The target is an HTH araC/xylS-type domain-containing protein from Spirochaetota.

Target sequence: MEYWVGFKGAHFELLRERGFLNPQQPFVEIGLQNDILDLYSEILEEVRDQKPLYQIVASAKILSLIAEINACARRRAQTSHAAQIVESAKFIMAEKIYGDIDISSIASQLGISVSRLNEIFKTYTSMTPYQYYIHIKIHAAKNLLEQGDLSVKEVAYRLGFEDQYHFSRLFKQKTGIAPSQWRAFMYE

Starting nanobody, numbered sequentially along the chain: QVQLQESGGGLVQPGGSLRLSCAASGSISIINDMGWYRQAPGKQREPVAISLSSGRTGYAEPVKGRFTISRDNAQNKVYLQMNSLKPEDTAVYYCWLNYVGRFDPSWGQGTQVTVSS

The predicted pose of the binder on its target:
Amino acid sequence: MEYWVGFKGAHFELLRERGFLNPQQPFVEIGLQNDILDLYSEILEEVRDQKPLYQIVASAKILSLIAEINACARRRAQTSHAAQIVESAKFIMAEKIYGDIDISSIASQLGISVSRLNEIFKTYTSMTPYQYYIHIKIHAAKNLLEQGDLSVKEVAYRLGFEDQYHFSRLFKQKTGIAPSQWRAFMYE
Amino acid sequence: QVQLQESGGGLVQPGGSLRLSCAASGSISIINDMGWYRQAPGKQREPVAISLSSGRTGYAEPVKGRFTISRDNAQNKVYLQMNSLKPEDTAVYYCWLNYVGRFDPSWGQGTQVTVSS
């Protein structure tokens, strides 16, 4: 038995950017969850009944459905010791996004060896901790560049890069477009 | 491993149109950005268009309004519709793909586009 709902819009894209919709992990095992089934049934009732503004109400319920699925999946993943360590490492990296990190310090803070941190982080994210840190910095860089207030050098400095040319090379490697070109390339 | 194959290049007169296609095969994550680069004779490879996994698109200034990038996520294909072609659009066009699980992006072999009277 499969239950289907389709969605689109800027709010859902923000959820994807924040990791709540993750196509690298398109399947989650959450078991039988009556709360989620009830939300799905409520969405179907809204679409069937088509009372005034039903599309807005259904959209809000779809956002709630996505949130509940993620909350359930996260609770089940957090019973795994390794998964909890990976999520803690991601949090530490996100808090230091405008600075720098020391992988040895993160591993020590989490009570494991660097070798173990690298292993489980790669297992759960398909990246080393350093690669993940660069990944989130590049996402932040896109937003800073599009805001238009900062030069490429200023964006690199704010994100903790010592060398603007190293930042530019990594940004181009990850996005295909030099940071100096990004603002004009994505301008609408 | 991901392999990219471009098609749709050729010879066209100024003002004409071409549609480039790029098919991605192999083990591909659903989250990916895809795009097009070009390299004119004697020049460095430059970006042309990008389609982010989010659905956002971006274009180089010389091609805005003339070129349109689109993608088919179900088939892992990206397209470049090229209208109002000019002689300065003559280049080898390369498909490009970047996805989670790889640090470096993948490149196609390129397809020649020639715009001449």

All structures and binding effects here are predictions, and experiments might show otherwise.

## Mutant 1

The binder's Ile31 changes to Met and Trp96 to Thr. Ile31 makes no steady target contact, while Trp96, in CDR3, rests against target Thr175 and Gly176. The mutant is a poorer predicted binder than the starting design. It has no reliable pose, but a small threonine probably cannot cover the surface that the indole does.

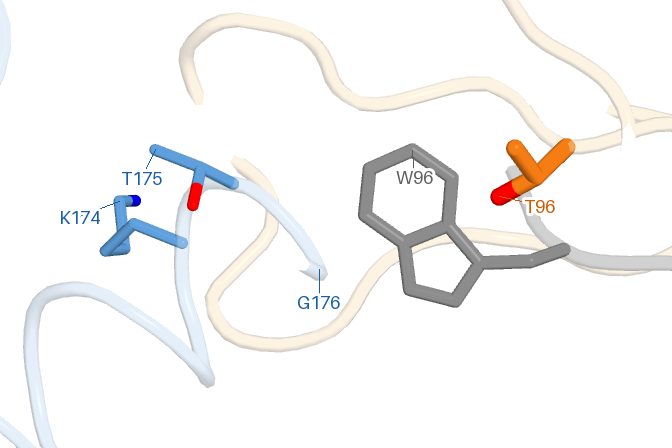
Trp96 to Thr beside target Lys174, Thr175 and Gly176, with the old side chain gray, the new one orange and target residues blue. These views use one predicted model apiece and draw its polar contacts as dashes; the text goes by what most predictions agree on, which may be fewer bonds.

## Mutant 2

Binder Asp33 changes to Asn, Phe103 to Ile and Pro105 to Leu. Asp33 grazes target Lys142, and Pro105 target Gln173. Phe103 lies against target Gln131, Ile134 and Lys174, with a backbone hydrogen bond to the last. The combination is computed to be strongly unfavorable. Its pose is uncertain; removing a negative charge near the target's Lys142 is one possible cause.

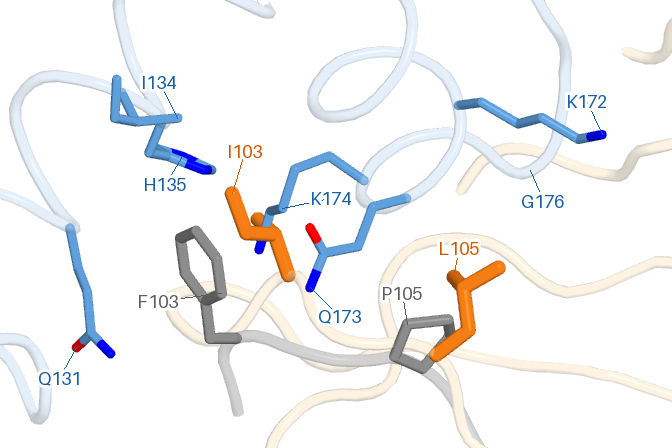
Phe103 to Ile and Pro105 to Leu, overlaid on the earlier pose, with target Gln131, Ile134, Gln173 and Lys174.

## Mutant 3

In CDR2, Thr57 changes to Leu, Gly58 to Tyr and Tyr59 to Trp. Thr57 brushes target Met186, Gly58 brushes target Phe185 and Met186, and Tyr59 shares a backbone hydrogen bond with that phenylalanine. The mutant underperforms the starting design in silico. No dependable pose emerges, perhaps because the larger side chains crowd this close backbone approach.

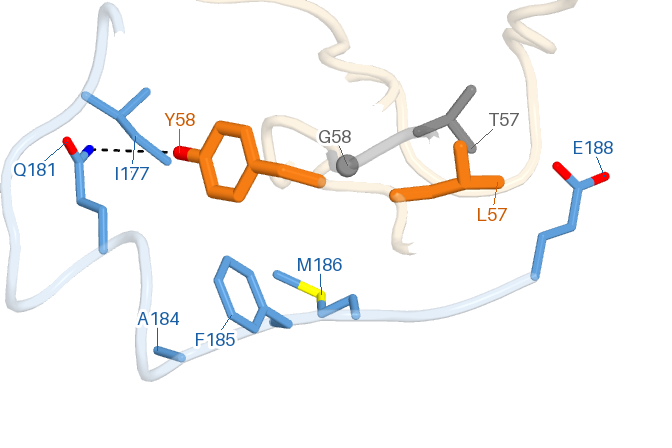
Gly58 to Tyr and Thr57 to Leu, with target Ala184, Phe185 and Met186.

## Mutant 4

Ile30 in CDR1 and Ser53 in CDR2, neither in steady contact with the target, both change to Trp. This mutant is expected to be a weaker binder than the starting design. It cannot be placed reliably, and the original contacts do not explain the loss.

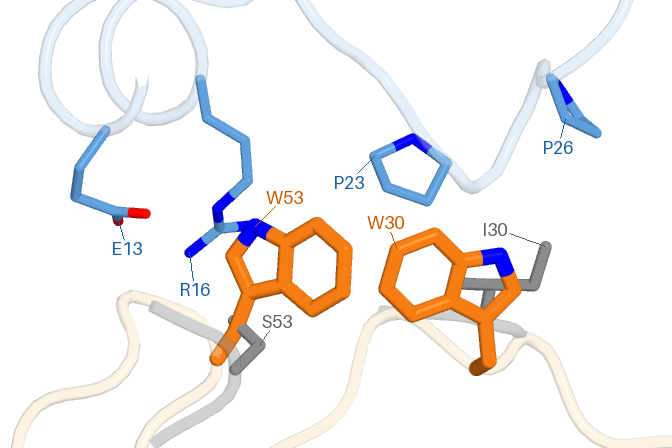
Ile30 to Trp and Ser53 to Trp, overlaid on the earlier pose, with target Glu13, Arg16, Pro23 and Pro26.

## Mutant 5

Binder Ile30 changes to Tyr and Arg56 to Ile. Ile30 has no steady partner, whereas Arg56 forms a salt bridge with target Glu146 and leans on target Met186. The pair is computed to be unfavorable. The pose is unresolved, but isoleucine cannot keep the salt bridge, a likely cost.

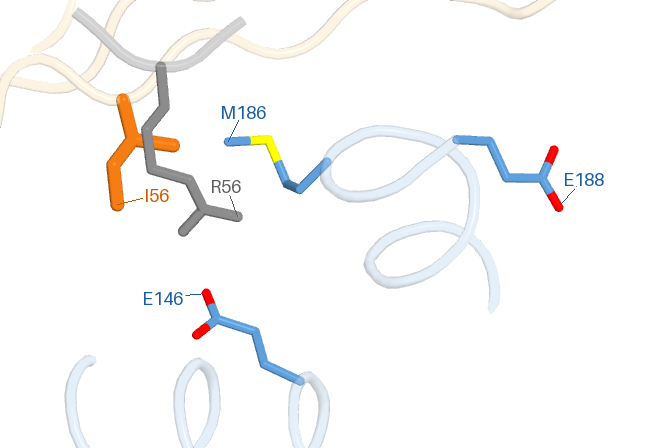
Arg56 to Ile, with target Glu146, Met186 and Glu188.

## Mutant 6

Asn32 in CDR1 changes to Asp, and Asp104 in CDR3 to Glu. Asn32 has no steady contact, and Asp104 hydrogen-bonds to target Gln173. The mutant outperforms the starting design in silico, and both substitutions are carried forward.

The pose shifts: Asp32 hydrogen-bonds to target His139, Glu104 only grazes target Gln173, and binder Ile50 gains contact with target Trp182. The new polar contact, the extra hydrophobic packing or both may account for the gain.

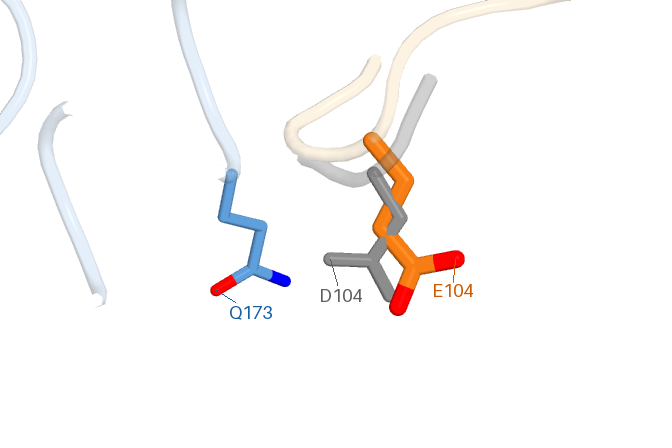
Asp104 to Glu, with target Gln173.

## Mutant 7

In CDR1, Ile30 changes to Thr, Asp32 to Asn and Asp33 to Asn. Ile30 lacks a steady contact, Asp32 hydrogen-bonds to target His139, and Asp33 now forms a salt bridge with target Lys142. This is a far poorer predicted binder than the best design so far. No pose is trustworthy. Mutant 2 shares Asp33 to Asn, suggesting that this charge matters, although neither mutant isolates it.

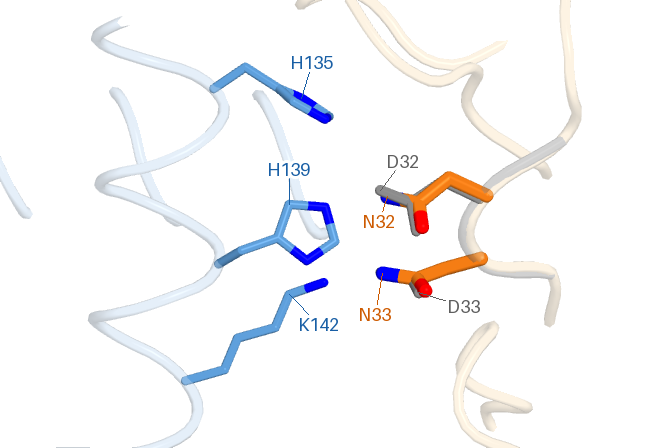
Asp33 to Asn and Asp32 to Asn, overlaid on the earlier pose, with target His135, His139 and Lys142.

## Mutant 8

Binder Asp32 changes to Leu, Trp96 to Asn and Tyr99 to Gln. On the target, the original residues respectively hydrogen-bond to His139, cover Thr175 and skim Lys174. The set is computed to be strongly unfavorable. Its placement is uncertain, but losing a hydrogen-bonding group and a broad aromatic surface together could explain the drop.

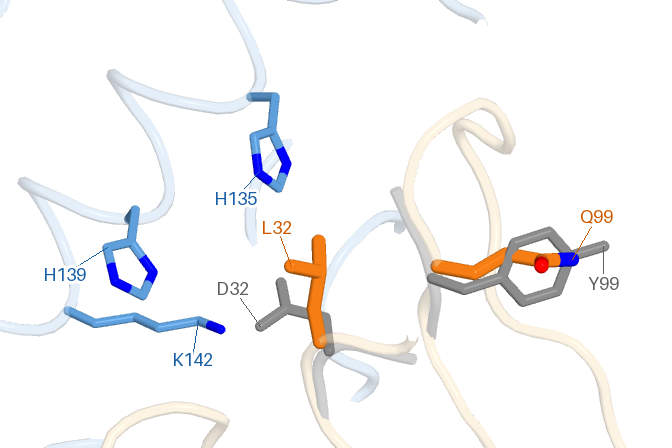
Asp32 to Leu and Tyr99 to Gln, with target His135, His139 and Lys142.

## Mutant 9

In CDR2, Ile50 changes to Met and Gly58 to Pro. Ile50 nestles against target Ile177, Trp182 and Phe185, while Gly58 lightly meets target Phe185 and Met186. The mutant is expected to be a weaker binder than the best design so far.

Pro58 presses against both of glycine's neighbors and CDR3 gains contacts, but Met50 loses target Ile177. Hydrogen bonds from binder Asp32, Tyr37 and Tyr59 to target His139, Gly176 and Phe185, respectively, also disappear. These losses seem to outweigh the gains.

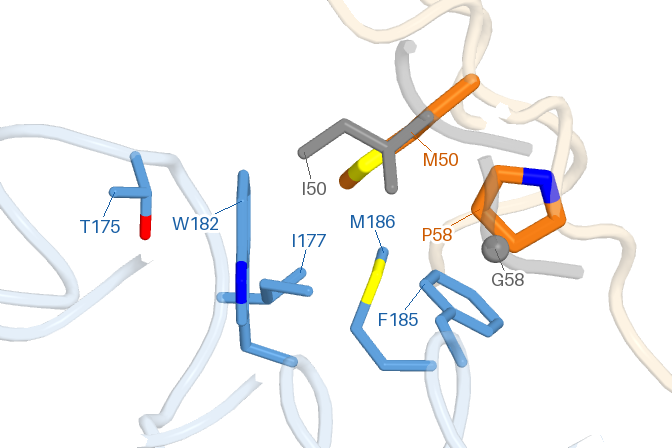
Ile50 to Met and Gly58 to Pro, with target Ile177, Trp182, Phe185 and Met186.

## Mutant 10

Binder Arg56 changes to Asn, Thr57 to Gly and Asn98 to Ser. Arg56 engages target Glu146 and Met186, Thr57 brushes target Met186 and Glu188, and Asn98 hydrogen-bonds to the backbone of target Lys174. In silico, the mutant underperforms the best design so far. All three replacements make only glancing contact, and binder Tyr37 and Tyr59 lose their hydrogen bonds. Despite new contacts elsewhere, the shorter side chains probably lack the necessary reach.

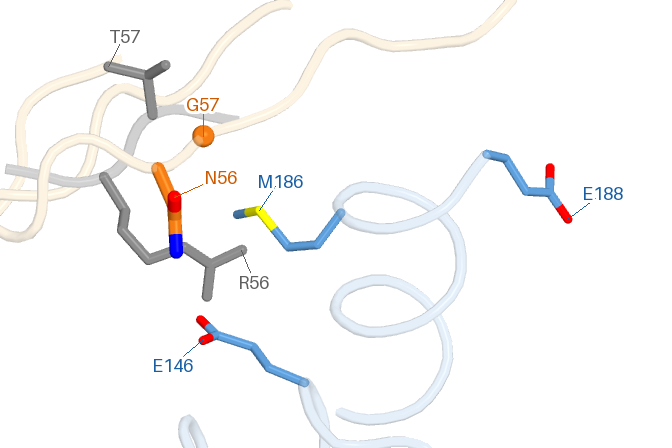
Arg56 to Asn and Thr57 to Gly, with target Glu146, Met186 and Glu188.

## Mutant 11

In CDR3, Asn98 changes to Ser and Tyr99 to Lys. Asn98 bonds to the backbone of target Lys174, a residue that Tyr99 only skims. The result is a poorer predicted binder. Neither new residue holds a steady contact, and the binder loses its bond to target His139 and its packing against target Ile134. Serine again looks too short, though the lysine may contribute.

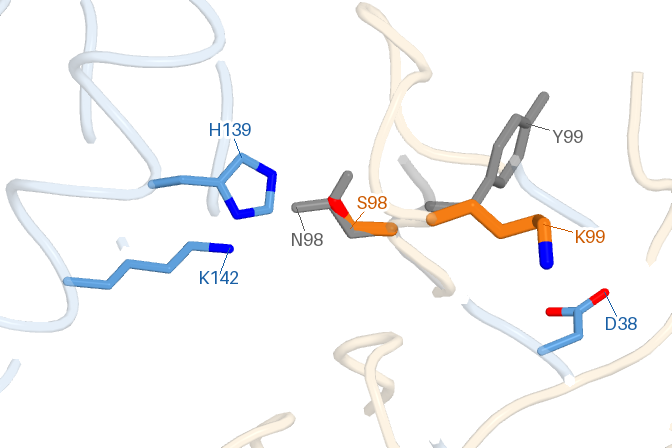
Asn98 to Ser and Tyr99 to Lys, with the old binder overlaid on the new pose, and target Asp38, His139 and Lys142.

## Mutant 12

Binder Ile50 changes to Lys, Thr57 to Glu and Val100 to Ile. Ile50 sits against target Ile177, Trp182 and Phe185. Thr57 grazes target Met186 and Glu188, and Val100 target Thr125, Met127 and His135. The mutant is expected to be a much weaker binder. It finds no reliable pose, plausibly because a charged lysine is costly to bury against hydrophobic side chains.

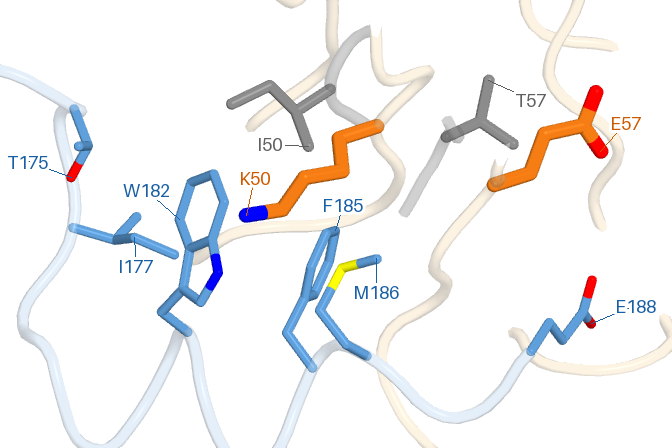
Ile50 to Lys and Thr57 to Glu, with target Ile177, Trp182, Phe185 and Glu188.

## Mutant 13

Binder Gly58 changes to Ile and Asn98 to Tyr. Gly58 lies just beside target Phe185 and Met186, and Asn98 bonds to the backbone of target Lys174. The pair is computed to be highly unfavorable. The pose is uncertain, but either bulky replacement might obstruct a close approach.

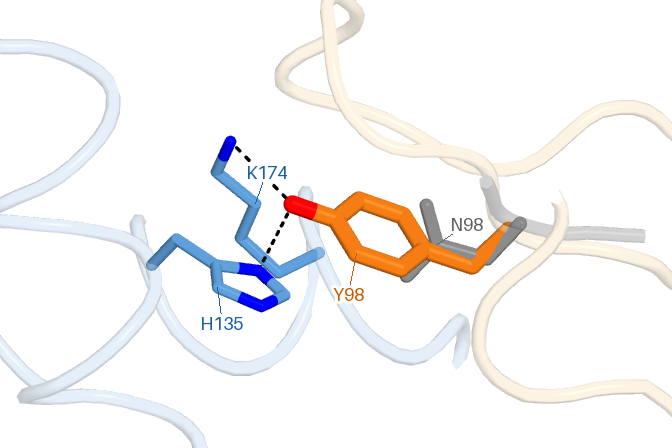
Asn98 to Tyr, with target His135 and Lys174.

## Mutant 14

In CDR3, Tyr99 changes to Asp, Gly101 to Ser and Arg102 to Lys. Tyr99 and Arg102 lightly touch target Lys174, and Gly101 target Thr125 and Ser126. This is a better predicted binder than the best design so far, and all three substitutions are kept.

Asp99 has no steady contact, but the backbones of Ser101 and Lys102 hydrogen-bond to target Gln131 and Lys174, respectively. Binder Trp96 gains packing against target Gly176, and Val100 against target Met127. A better-seated loop may compensate for losing the Asp32 bond to target His139 and the Phe103 contact with target Ile134.

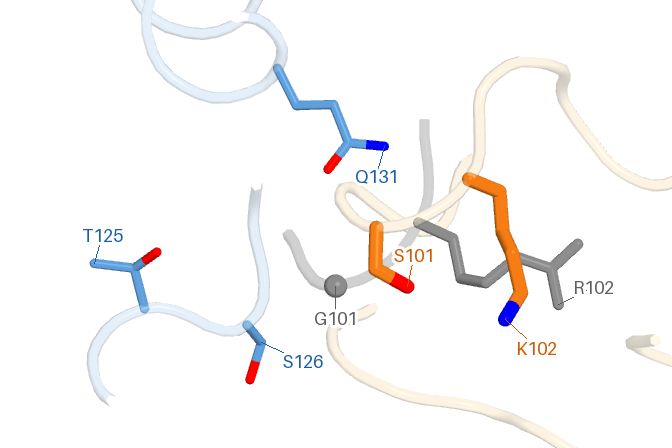
Gly101 to Ser and Arg102 to Lys, with target Thr125, Ser126 and Gln131.

## Mutant 15

Binder Leu52 changes to Thr, Gly58 to Val and Trp96 to Gln. Leu52 rests on target Trp182 and Met186, Gly58 skims target Phe185 and Met186, and Trp96 covers target Thr175 and Gly176. The mutant underperforms in silico.

Val58 packs more closely and Gln96 bonds to the backbone of target Thr175. However, Thr52 scarcely reaches its neighbors, binder Tyr37 trades target Gly176 for Ile177, and binder Ile50 loses that isoleucine. Reduced hydrophobic coverage is a likely cause.

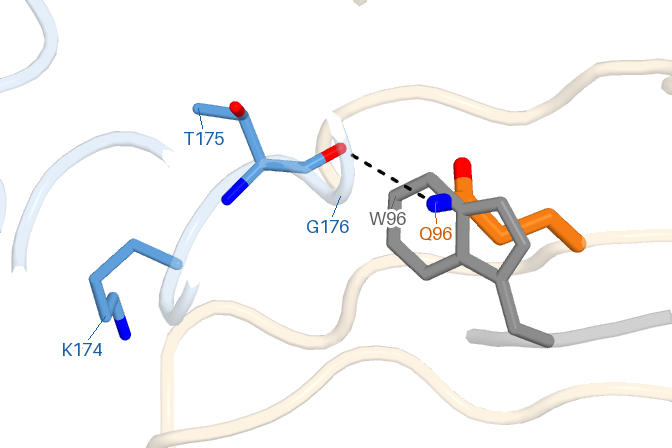
Trp96 to Gln, with target Lys174, Thr175 and Gly176.

## Mutant 16

Binder Ser54 changes to Asp, Phe103 to Asn and Pro105 to Leu. Ser54 has no steady contact, the Phe103 backbone bonds to target Lys174, and Pro105 grazes target Gln173. The mutant is expected to be a much stronger binder than the best design so far, and its substitutions are retained.

Leu105 lies against target Gln173 and Lys174, while Asp54 brushes target His139 and Asn103 makes only light contacts. Binder Ile50 gains target Thr175, and Arg56 stops packing against target Met186. Leucine may help by covering the aliphatic parts of its polar partners. Yet it also appears in the strongly unfavorable mutant 2, so it cannot take the credit alone.

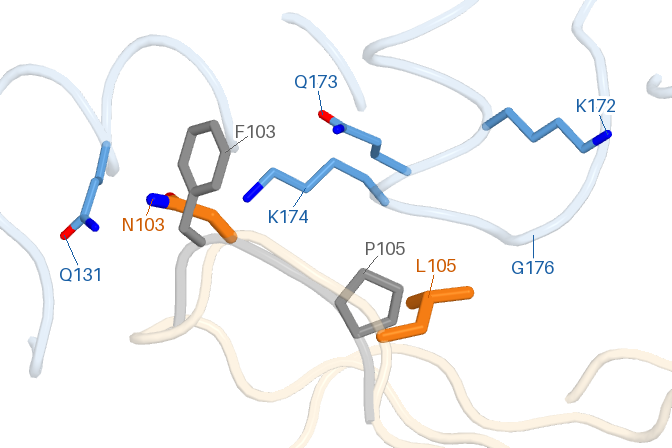
Phe103 to Asn and Pro105 to Leu, with target Gln131, Gln173 and Lys174.

## What the predictions favor

Mutant 16 is the best design overall, a far better predicted binder than the start, with a confidently modelled interface. It carries Asn32 to Asp, Ser54 to Asp, Tyr99 to Asp, Gly101 to Ser, Arg102 to Lys, Phe103 to Asn, Asp104 to Glu and Pro105 to Leu.

Final sequence: QVQLQESGGGLVQPGGSLRLSCAASGSISIIDDMGWYRQAPGKQREPVAISLSDGRTGYAEPVKGRFTISRDNAQNKVYLQMNSLKPEDTAVYYCWLNDVSKNELSWGQGTQVTVSS

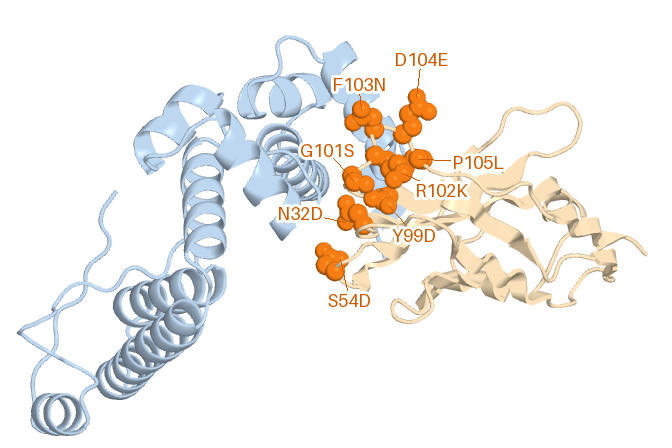
The final complex, with the target pale blue, the binder pale orange and side chains that differ from the start as orange spheres.

Because every mutant combines substitutions, preferences at single positions are inferences. The predictions favor hydrophobic coverage of target Thr175, Ile177, Trp182, Phe185 and Met186 by binder Ile50, Leu52 and Trp96, supported by framework Pro47 and Ala60. Around this patch they favor complementary charges, with binder Asp33 facing target Lys142 and binder Arg56 facing target Glu146. Binder Tyr37, Tyr59, Lys64 and Asn98 supply hydrogen bonds to the target's backbone.

The most room for improvement appears in binder positions 99 to 105, where the favored loop puts Val100 on target Met127, the Lys102 backbone on target Lys174, and Leu105 across target Gln173 and Lys174. The predictions disfavor combinations that neutralize binder Asp33 or Arg56, shrink Leu52 or Trp96, replace Ile50 or Asn98, or add bulk at Gly58.